# Shaping a nanobody against a DksA/TraR zinc finger protein

The target is a DksA/TraR C4-type zinc finger domain-containing protein from Cystobacterineae, or possibly one domain of it. The binding site spans a helical surface and the loops beside it.

Target sequence: MNMELLAREAQEALRQRSHRLRARASSGVEGLSFTQAEEQELRDIEDALARIAHGEFGRCARCGGAMGRHRLRAVPEARHCLTCAALAR

Starting nanobody (VHH): QLQLVESGGGLVQAGGSMRLSCAASGFISDLNIGWHRQAPGKQRELVAKISGDITNYDDSVKGRFTISRDNTKNTVYLQMNSLKVEDTAVYYCAALKRVRGEIRFYWGQGTQVTVSS

Numbering runs sequentially along each chain, not by an antibody scheme. The target's helix presents A50, R51, A53 and H54, while its loops supply E56, A61, R79 and H80. All structures and effects here are computed from predicted models of the interface, not measured. Each design is built on the running best and compared with it.

## The helix around target H54

The CDR2 mutation K49→Q ranks worse than the start. The lysine hydrogen-bonds to the backbone of target A53 and lies against H54, whereas the glutamine design cannot be placed reliably. Lysine's reach and positive charge plausibly suit the exposed carbonyls at a helix end.

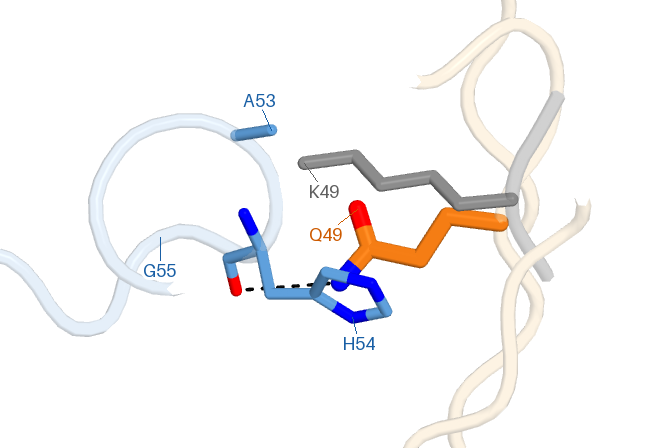
K49→Q beside target A53, H54 and G55, with the old side chain gray, the new one orange and target residues blue. Throughout, dashed lines are the polar contacts of just the one model drawn; the discussion ignores those that don't recur across predictions.

In CDR3, F105→L is predicted to be beneficial and becomes the running best. Phenylalanine rests on target A50, R51 and H54, while leucine meets D47 instead. A close approach of like charges, binder R104 and target R79, also disappears. The smaller side chain may let the loop settle more comfortably.

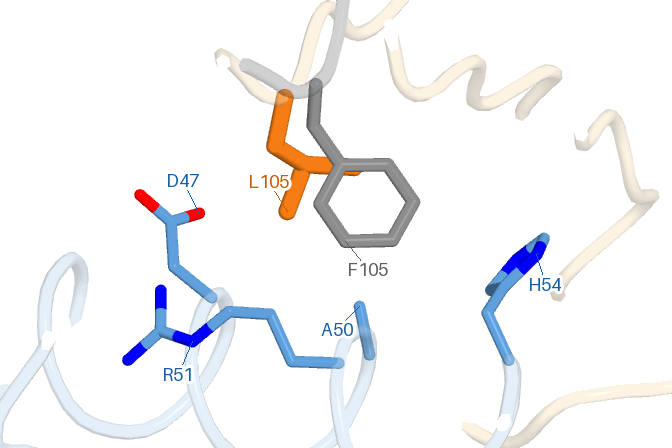
F105→L with target D47, A50, R51 and H54.

## CDR1 and CDR3 where the helix meets the loop

Combining N32→P in CDR1 with I103→L in CDR3 ranks far worse. Binder N32 normally hydrogen-bonds to both the backbone and side chain of target H54, and binder I103 touches target A61 and pairs with its backbone. The double mutant has no dependable pose, and this design alone cannot apportion the blame.

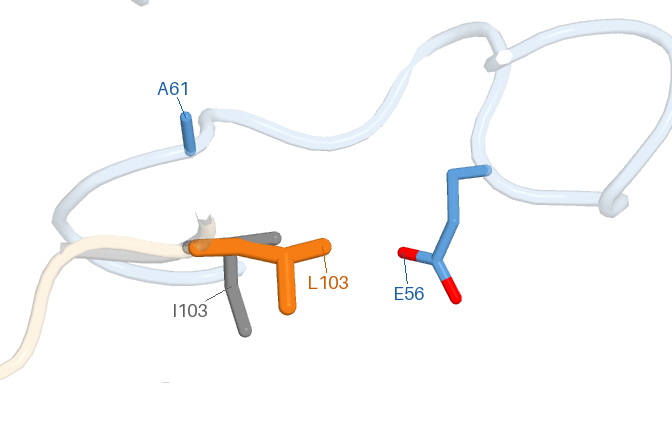
I103→L with target E56 and A61.

I103→R is expected to enhance affinity and is carried forward. Arginine preserves both interactions with target A61 and adds packing and a salt bridge with target E56. Its hydrocarbon stem can cover the surface while its charged tip reaches the carboxylate.

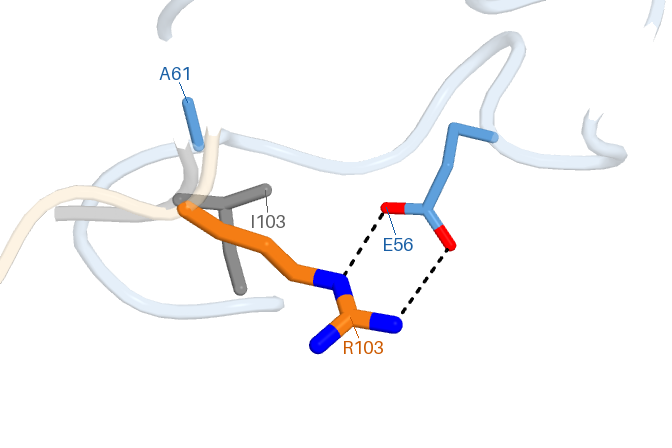
I103→R with target E56 and A61.

On its own, N32→P is predicted to be strongly deleterious. Asparagine's hydrogen bonds and packing at target H54 give way to an uncertain placement of the whole binder. Proline cannot donate hydrogen bonds and constrains the backbone, so this mutation could account for the earlier double mutant's result.

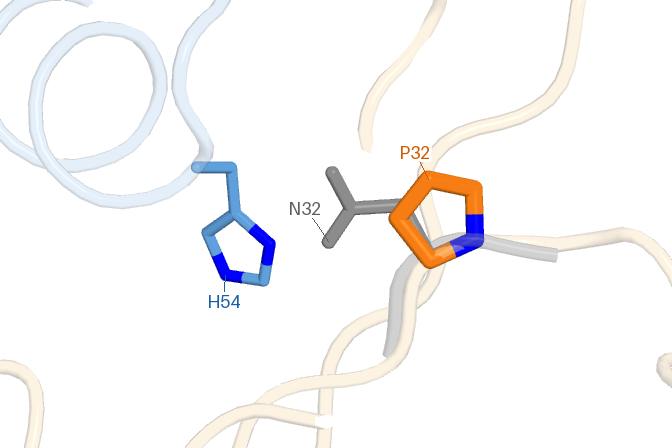
N32→P near target H54, with the variant laid onto the earlier design's pose.

R103→M is predicted to be neutral, so arginine stays. Methionine keeps the backbone bond and packing at target A61 but loses the contacts with E56. The salt bridge therefore seems dispensable here, at least when a long, flexible, nonpolar side chain takes over.

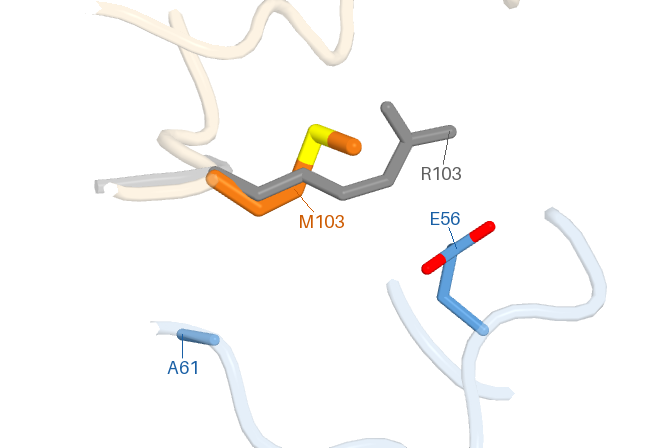
R103→M with target E56 and A61.

With R98→D and R103→L together in CDR3, the design is expected to be a much weaker binder. Binder R98 hydrogen-bonds to the backbone of target R62, but aspartate finds no lasting partner. Leucine retains the contacts at position 103 except the salt bridge, and binder L96 loses touch with target E56. Neither mutation's share is isolated.

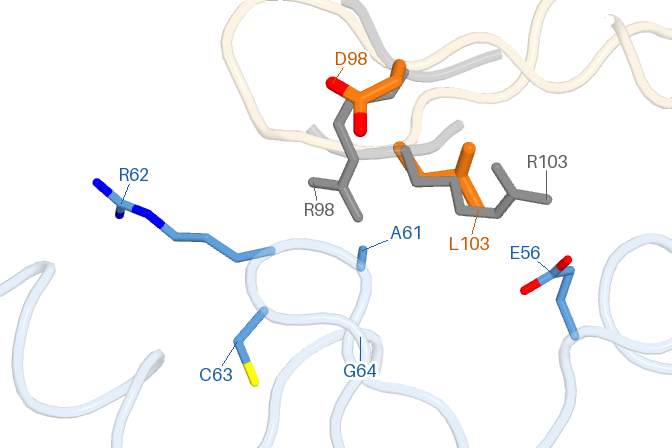
R98→D and R103→L with target E56, A61, R62, C63 and G64.

Pairing I33→L in CDR1 with R98→T ranks better, and both join the running best. Position 33 only grazes target H54 before and after, and threonine gives up the bond to target R62. Elsewhere, binder N32 gains a hydrogen bond to target E56, and framework R44 gains a salt bridge with target E46. Binder R103 stops packing against E56 but keeps its salt bridge.

The benefit may thus be indirect, and neither mutation can claim it alone. Since aspartate and threonine both lose the R62 bond, that loss by itself is a poor explanation for the previous outcome.

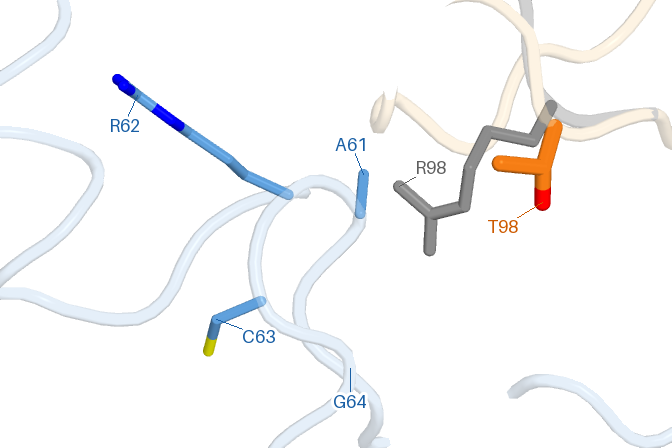
R98→T with target A61, R62, C63 and G64.

N32→T is expected to reduce affinity sharply. The asparagine now links target H54 and E56, and with threonine no convincing complex emerges. Threonine is polar but shorter and branched, so, taken with proline, it suggests that the amide's particular geometry matters.

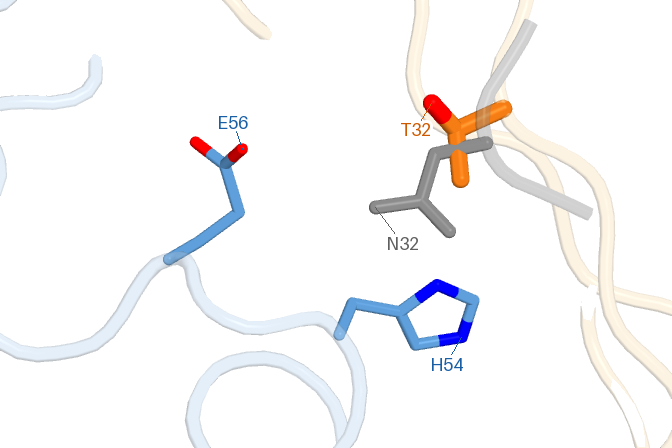
N32→T with target H54 and E56.

## The CDR3 tip along target A61

R103→N ranks far worse. Asparagine maintains the backbone bond and packing at target A61, but target E56 loses both the salt bridge and its hydrogen bond from binder N32. Because uncharged methionine is tolerated in an earlier background, short reach and polarity may matter more than the lost charge.

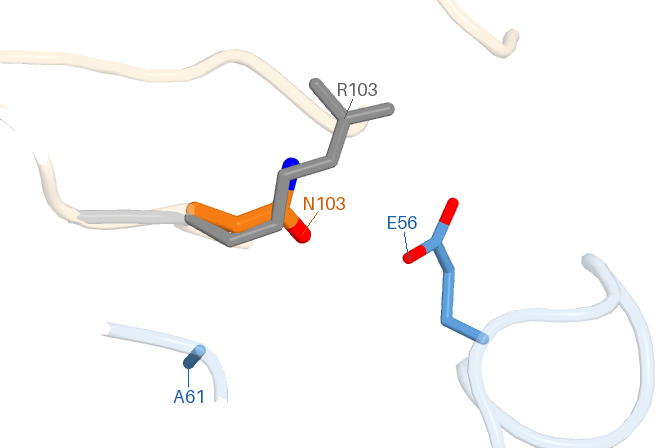
R103→N with target E56 and A61.

A much weaker binder is expected from G101→V. Glycine only brushes target A61 and R62, yet the valine design has no well-defined pose. A residue with little contact can still shape a loop, and glycine may allow a turn that branched valine resists.

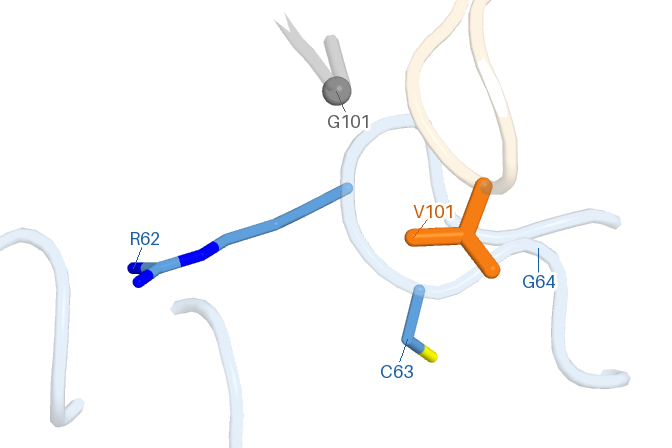
G101→V near target R62, C63 and G64, with the variant laid onto the earlier design's pose.

R103→K is predicted to be highly deleterious. Arginine engages target E56 and A61, whereas lysine leaves the binding mode unresolved. Positive charge is evidently insufficient. Lysine lacks arginine's flat guanidinium group, but the contacts do not explain why it fares so much worse than methionine.

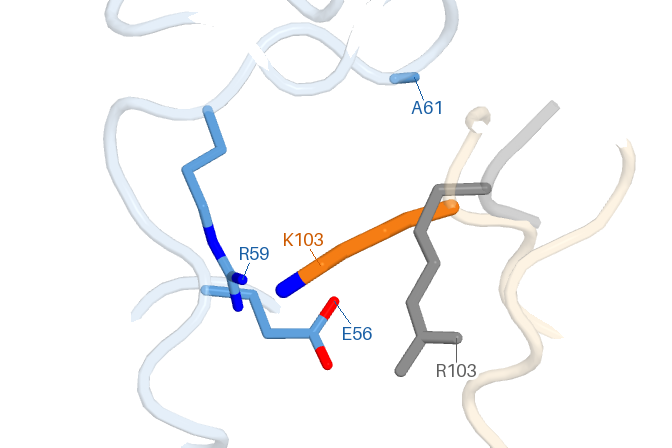
R103→K near target E56, R59 and A61, with the variant laid onto the earlier design's pose.

The G101→W design ranks far worse. Glycine's light touch on target A61 and R62 is replaced by no persistent contact, and the binder adopts a different pose. As with valine, the likely difficulty is fitting a side chain into this turn.

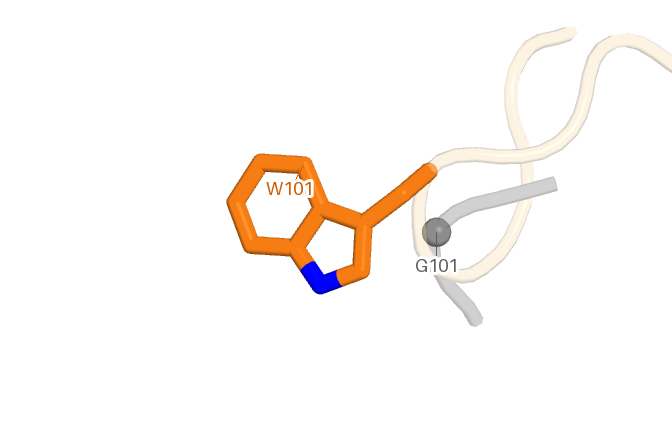
G101→W, with the old binder laid onto the new pose and no target residue close enough to draw.

R103→L alone is expected to reduce affinity. Leucine lies against target E56 and A61, keeps the backbone pairing and adds a backbone hydrogen bond to target R79. Binder E102 also gains a salt bridge with target R62. However, E56 loses its salt bridge and its bond from binder N32, and the gains apparently do not compensate. Nonpolar packing may explain why the penalty is milder than with asparagine.

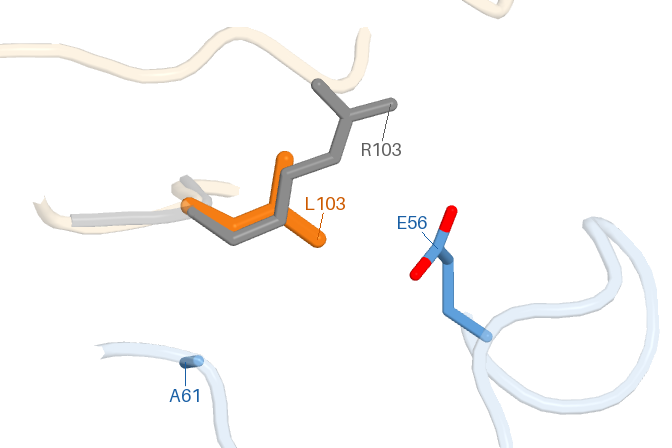
R103→L with target E56 and A61.

## The contacts flanking target H54 and E56

At the base of CDR3, L96→N is predicted to be strongly deleterious. Leucine sits against target H54 and E56, while the asparagine design cannot be positioned with confidence. The two side chains are similar in size, which points to a need for nonpolar surface.

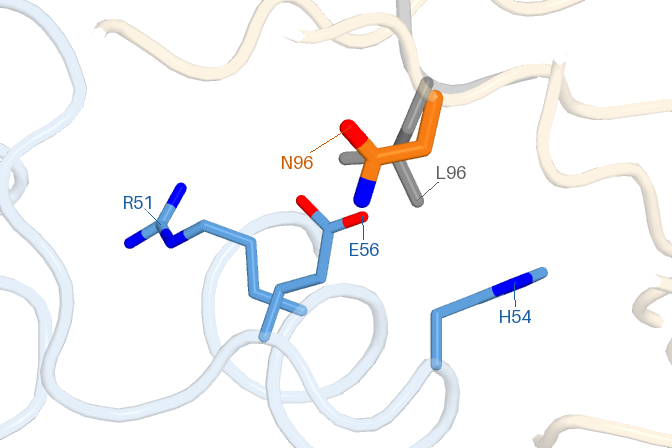
L96→N near target R51, H54 and E56, with the variant laid onto the earlier design's pose.

Together, N32→P and R103→L rank far worse. The original residues bond to target H54, E56 and A61, and their replacements yield no reliable complex. This matches the other designs with proline at position 32, although leucine may contribute.

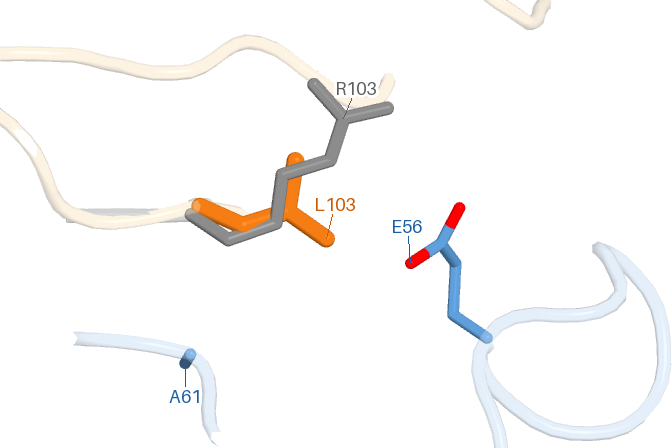
The R103→L mutation of the pair, with target E56 and A61.

A large drop in affinity is expected for L96→A. Leucine's contact with target H54 and E56 gives way to an uncertain pose. Alanine is nonpolar but small, so the position appears to need bulk as well as hydrophobicity.

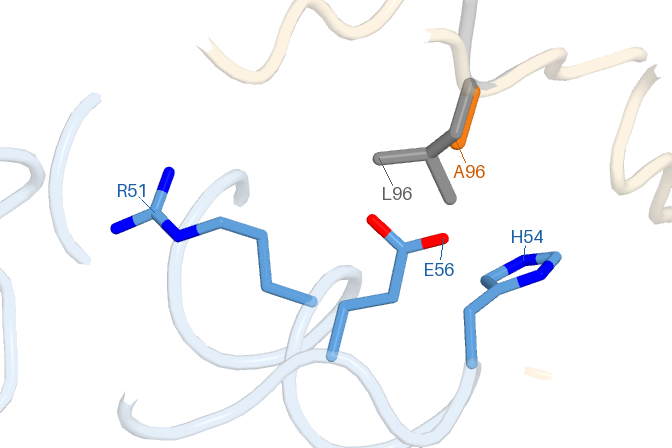
L96→A near target R51, H54 and E56, with the variant laid onto the earlier design's pose.

## The whole interface

The best design overall carries I33→L, R98→T, I103→R and F105→L. It ranks far better than the start, and its interface is predicted with confidence.

Final sequence: QLQLVESGGGLVQAGGSMRLSCAASGFISDLNLGWHRQAPGKQRELVAKISGDITNYDDSVKGRFTISRDNTKNTVYLQMNSLKVEDTAVYYCAALKTVRGERRLYWGQGTQVTVSS

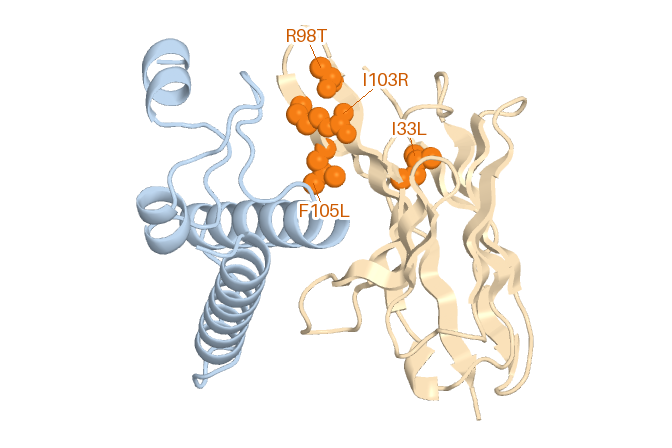
The final complex, with the target pale blue, the binder pale orange and side chains that differ from the start as orange spheres.

The predictions favor a binder that surrounds target H54 and E56, using an amide at position 32, a long cationic side chain at 49 and a bulky aliphatic one at 96. Along the target's loop, they favor glycine at binder position 101 and backbone pairing between position 103 and target A61. Arginine is preferred at 103, with methionine comparable in the one background tested. At 105, leucine is favored over phenylalanine.

The modelled framework also contributes, with binder H36 and L46 near target H54, binder R44 at target E46, and binder W107 at target D47 and A50, though no mutation tests these. The predictions argue against proline or threonine at 32, glutamine at 49, small or polar residues at 96, bulk at 101, and asparagine, lysine or leucine in place of R103.